Our target is a bacterial protein, redox-active disulfide protein 2, and our binder is a nanobody. Every structure here, and every verdict on whether a mutation strengthens, weakens or preserves binding, comes from computation rather than measurement.

Here is the target: MDIKVLGMGCANCEKLERMVFNALAELNIDANVQKVQDIPEIMKYGVMSTPGLVINEKVVLSGRVPSKAELEKIILEHANQ

And here is the starting design: QVQLQESGGGLVQPGGSLRLSCAASGFVTGISYDSWVRQAPGEGREWVSSINNIDGRTFYAKSVKGRFTIARDNVKNTLYLLMDSLKSDDTAVYYCAKLAIDEYFDRISWGQGTQVTVSS

We number residues sequentially along each chain, without an antibody numbering scheme. The nanobody sits with its CDR3 loop against the target, making backbone-to-backbone hydrogen bonds to target Ala11, Met48 and Thr50 and laying side chains against target Met8 and Met43. Tyr33, in CDR1, meets target Ile39. The framework joins in too: Val37, Arg45, Trp47 and Trp110 cover the target helix bearing Pro40 and Met43, and the loop that follows it.

## Leucine 99 to isoleucine

We begin in CDR3, where Leu99 rests against target Met8 and Met43. Changing it to its isomer, isoleucine, gives a poorer predicted binder, so the starting design remains the current lead. Ile99 keeps target Met43 but trades Met8 for Ile39. Both side chains are equally hydrophobic, so shape probably matters: branching closer to the backbone seems to fit less well.

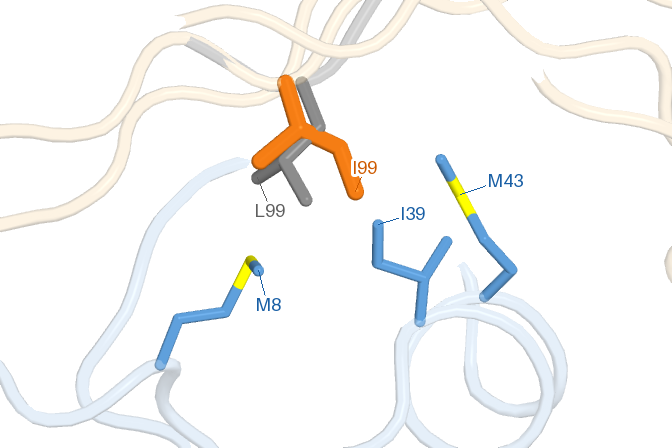
Leucine 99 to isoleucine, with the old side chain in gray, the new one in orange, and target Met8, Ile39 and Met43 in blue. Each close-up shows one of several predicted models, with close polar atoms joined by dashes; the text counts only contacts that most of the models share.

## Leucine 99 to tryptophan

Now take the same leucine, between the same target methionines, and make it tryptophan. This candidate ranks far lower, and we set it aside. It cannot be placed reliably on the target, so we have no new contacts to read. The likely trouble is a large, rigid ring in a space suited to leucine.

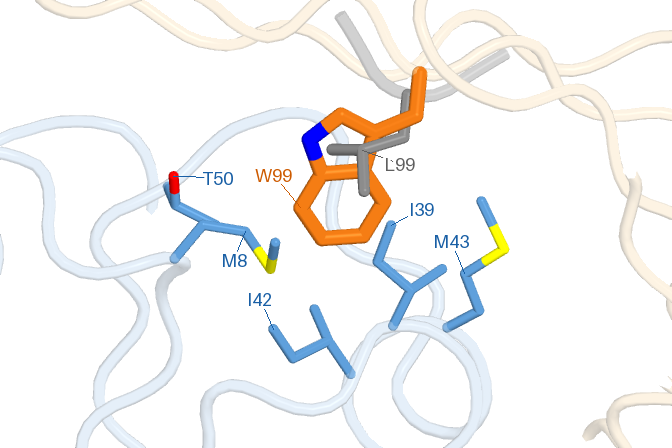
Leucine 99 to tryptophan, beside target Met8, Ile39, Ile42, Met43 and Thr50.

## Glutamate 103 to asparagine

Further along CDR3, Glu103 forms a hydrogen bond with target Ala11, backbone to backbone. Asparagine here is predicted to be harmless, with no gain to carry forward. The bond persists, as we might expect when the side chain takes no part in it.

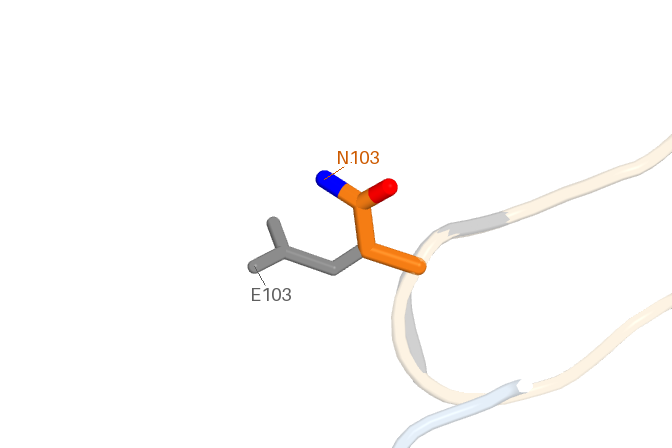
Glutamate 103 to asparagine, with no target residue near enough to draw.

## Asparagine 52 to arginine

Over in CDR2, Asn52 has no lasting contact with the target. We replace it with arginine, which is long and positively charged. The mutation is predicted to improve binding, and this candidate becomes the current lead. Yet Arg52 finds no consistent partner on the target either, so the contacts don't explain the gain.

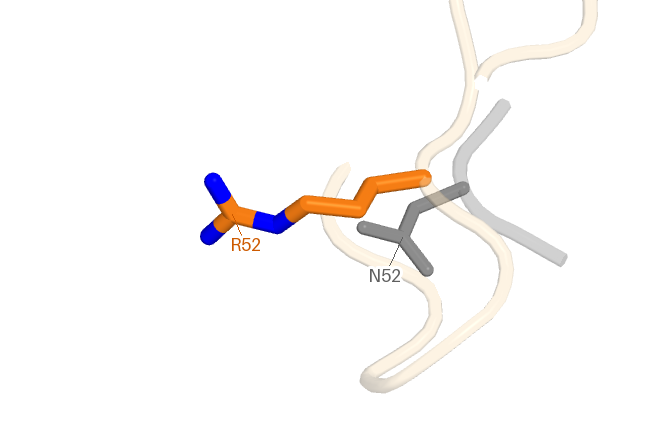
Asparagine 52 to arginine, with no target residue in drawing range.

## Aspartate 102 to asparagine

Back in CDR3, Asp102 only grazes target Cys10. Asparagine removes its charge while keeping nearly the same shape. The candidate ranks about level with the current lead, so aspartate stays. Asn102 makes the same glancing contact, which suggests that the charge matters little here.

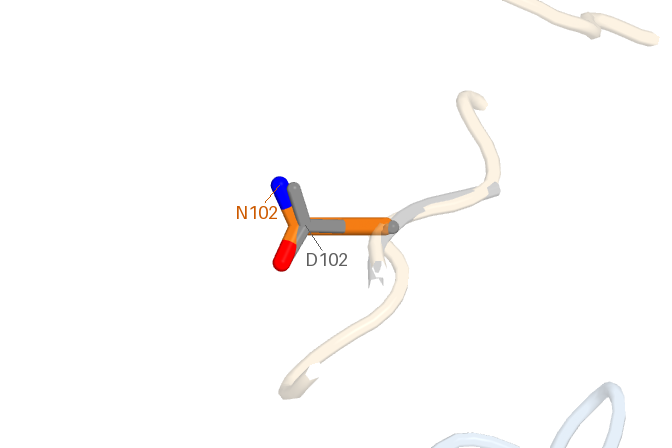
Aspartate 102 to asparagine, with no target residue close enough to show.

## Aspartate 106 to phenylalanine

Asp106, also in CDR3, nestles against target Met8 and Thr50. Its side chain hydrogen-bonds to the backbone of that methionine and to the threonine, which its own backbone also engages. Putting phenylalanine here is predicted to be severely damaging, and the current lead stands. No trustworthy model of the complex emerges. Presumably the ring is too bulky, and it cannot replace the side-chain hydrogen bonds.

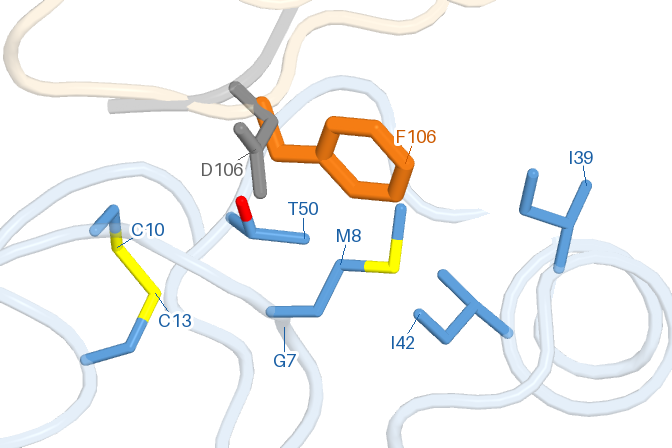
Aspartate 106 to phenylalanine, among target residues including Gly7, Met8, Cys10 and Thr50.

## Glutamate 103 to methionine

We return to binder Glu103, with its backbone bond to target Ala11, and try hydrophobic methionine. It is predicted to be tolerated, though no better, and glutamate stays. Met103 makes the same bond, so the target again appears to recognize mainly the backbone here.

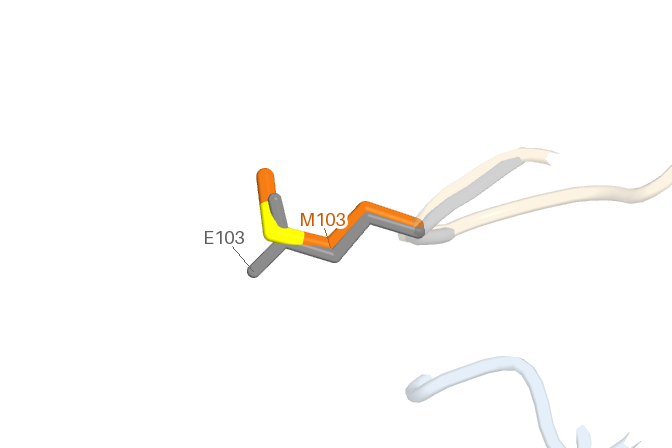
Glutamate 103 to methionine, with no target residue near enough to appear.

## Isoleucine 108 to methionine

Ile108, late in CDR3, lies against target Met43, Val47 and Met48, and its backbone pairs with that of Met48. Suppose we make it methionine, still hydrophobic but unbranched. We get a far poorer predicted binder and keep isoleucine. The mutant's placement is too uncertain to inspect. Plausibly, a compact, branched side chain both fills this patch and steadies the backbone pairing, which flexible methionine would do less well.

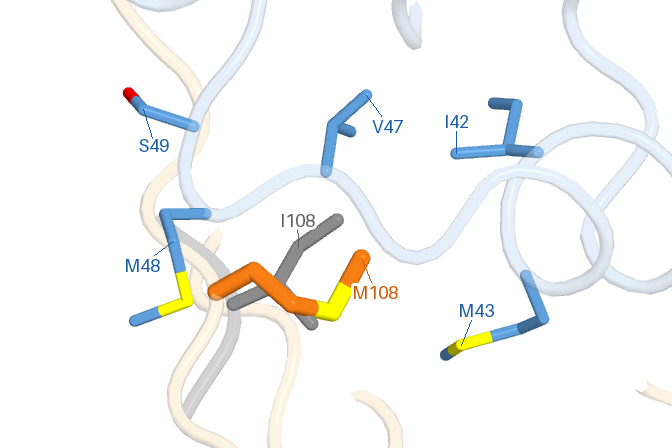
Isoleucine 108 to methionine, beside target Ile42, Met43, Val47, Met48 and Ser49.

## Aspartate 106 to alanine

Next we trim binder Asp106, the hydrogen-bonding partner of target Met8 and Thr50, down to alanine. This is predicted to impair binding greatly, and we drop it. Again there is no dependable bound structure. Since alanine is small, crowding alone cannot account for both it and phenylalanine. Their more likely common defect is the missing polar group.

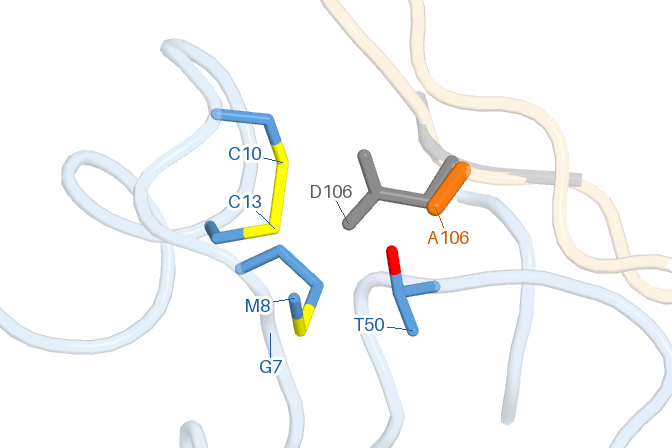
Aspartate 106 to alanine, with target Gly7, Met8, Cys10, Cys13 and Thr50.

## Aspartate 106 to serine

What about serine, which offers a hydroxyl where Asp106 bridges target Met8 and Thr50? It ranks lower than the current lead, though less drastically than alanine or phenylalanine, so aspartate remains. Ser106 preserves the hydrogen bonds with target Thr50 but loses hold of Met8. A short polar side chain apparently does only part of aspartate's job.

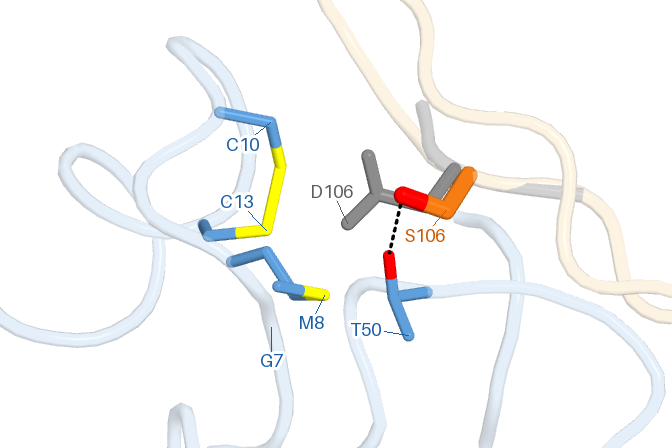
Aspartate 106 to serine, with target Gly7, Met8, Cys10, Cys13 and Thr50.

## Phenylalanine 105 to glycine

Next door in CDR3, Phe105 leans on target Asn12, Pro51 and Gly63. Glycine removes that side chain altogether. The result is a better predicted binder, and Gly105 joins Arg52 in the current lead. The glycine merely brushes target Cys10 and Thr50, so added contact is not the explanation. Perhaps the ring fits at the cost of some strain, or glycine lets the loop settle more comfortably.

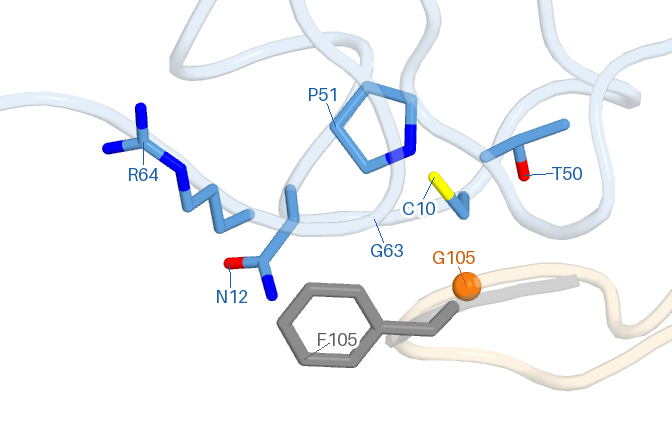
Phenylalanine 105 to glycine, near target Cys10, Asn12, Thr50, Pro51, Gly63 and Arg64.

## Tyrosine 33 to valine

In CDR1, Tyr33 sits against Ile39 on the target helix. Swapping it for the smaller valine is predicted to be harmful, and we keep tyrosine. Val33 still reaches target Ile39, but binder Leu99 loses the contact it has with that residue in the current lead. The ring may therefore help organize the surrounding hydrophobic cluster.

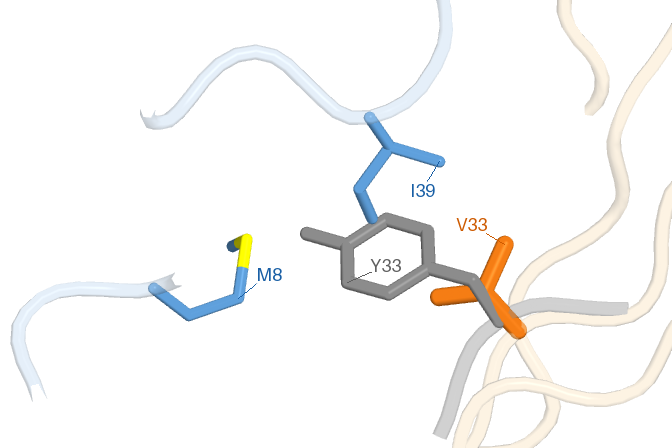
Tyrosine 33 to valine, beside target Met8 and Ile39.

## Glycine 105 to lysine

Binder Gly105 has only faint contact with target Cys10 and Thr50. With lysine in its place, the candidate ranks lower, so glycine stays. Lys105 reaches target Gly63 and hydrogen-bonds to its backbone, while binder Tyr104 gains a backbone bond with target Asn12. Those additions don't explain the loss. As with phenylalanine, accommodating a large side chain may cost more than its contacts return.

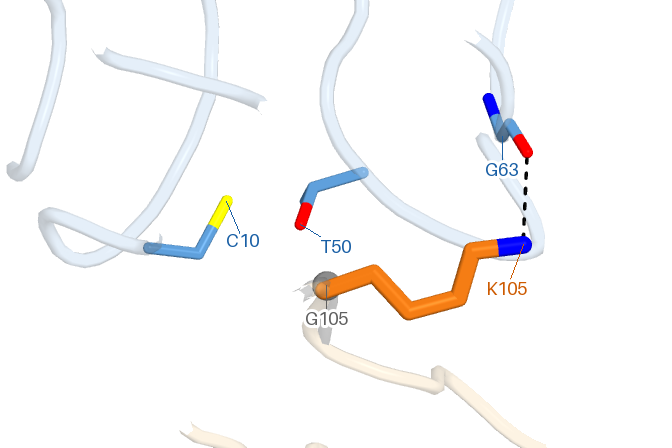
Glycine 105 to lysine, near target Cys10, Thr50 and Gly63.

## Glutamate 103 to methionine, alongside Gly105

Binder Glu103 still bonds to the backbone of target Ala11, and we try methionine again, now in a loop containing Gly105. Predicted binding is essentially unchanged, and the current lead stands. The backbone bond survives, so the nearby glycine does not seem to make this position more selective.

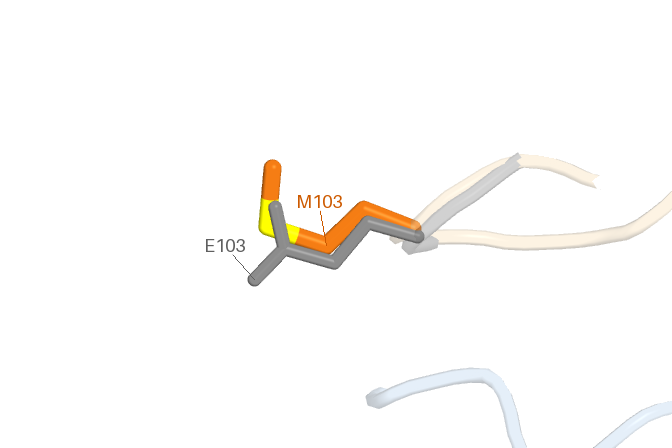
Glutamate 103 to methionine, again with no target residue close enough to draw.

## Isoleucine 101 to leucine

Ile101, in CDR3, presses against target Met8. Leucine here is predicted to be harmless but no help, so we retain isoleucine. Leu101 meets the same methionine. Compare position 99, which distinguishes these isomers: this contact appears less demanding about shape.

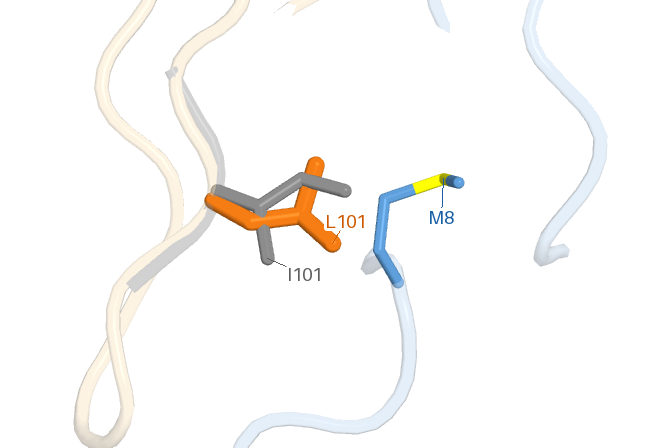
Isoleucine 101 to leucine, beside target Met8.

## Aspartate 102 to glycine

Binder Asp102, just skimming target Cys10, now becomes glycine. This mutation is predicted to be advantageous, and we carry it forward. Gly102 makes the same marginal contact, which leaves the gain unexplained at the interface. Since asparagine makes no real difference in an earlier lead, backbone freedom is a likelier cause than loss of charge.

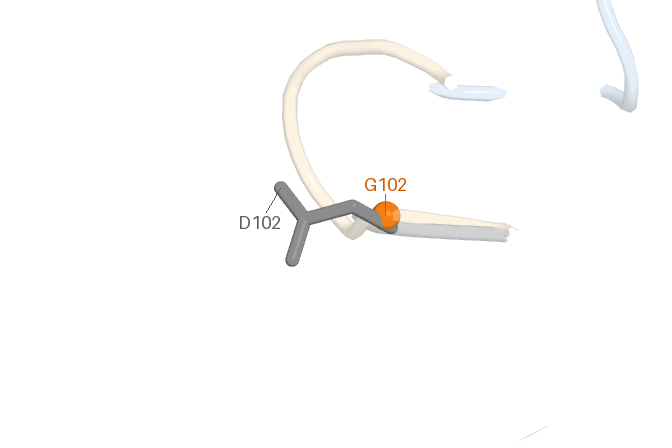
Aspartate 102 to glycine, with no target residue in drawing range.

## The overall picture

The highest-ranked candidate combines asparagine 52 to arginine, phenylalanine 105 to glycine and aspartate 102 to glycine. It is a far better predicted binder than the starting design, and its interface is modelled with confidence.

Here is its sequence: QVQLQESGGGLVQPGGSLRLSCAASGFVTGISYDSWVRQAPGEGREWVSSIRNIDGRTFYAKSVKGRFTIARDNVKNTLYLLMDSLKSDDTAVYYCAKLAIGEYGDRISWGQGTQVTVSS

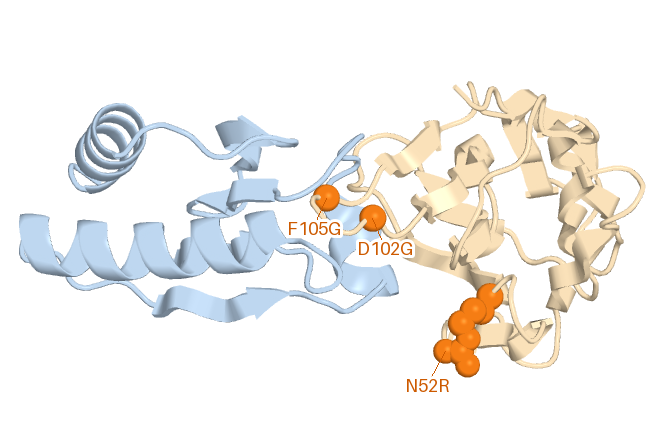
The whole final complex, with the target in pale blue, the binder in pale orange, and the side chains that differ from the start as orange spheres.

So what does this target want from a binder? The predictions favor well-fitted hydrophobic cover over target Met8, Ile39 and Met43 and the loop at Val47 and Met48. On the binder, that means tyrosine at 33, leucine at 99, isoleucine at 108, and either isoleucine or leucine at 101. Tyr104 and the framework residues Val37, Arg45, Trp47 and Trp110 also make contact, though no candidate tests them.

The predictions also favor aspartate at binder position 106, where it hydrogen-bonds to both the target's Met8 backbone and Thr50. Position 103 contributes through its backbone and accepts each side chain tried. Glycine is preferred at 102 and 105, possibly for the loop's sake, and arginine at 52, for reasons the contacts don't reveal.

They advise against a nonpolar or shortened side chain at 106, large side chains at 105, valine at 33 and tryptophan at 99. And be wary of swaps that look conservative: isoleucine at 99 is predicted to impair binding, and methionine at 108 to impair it severely.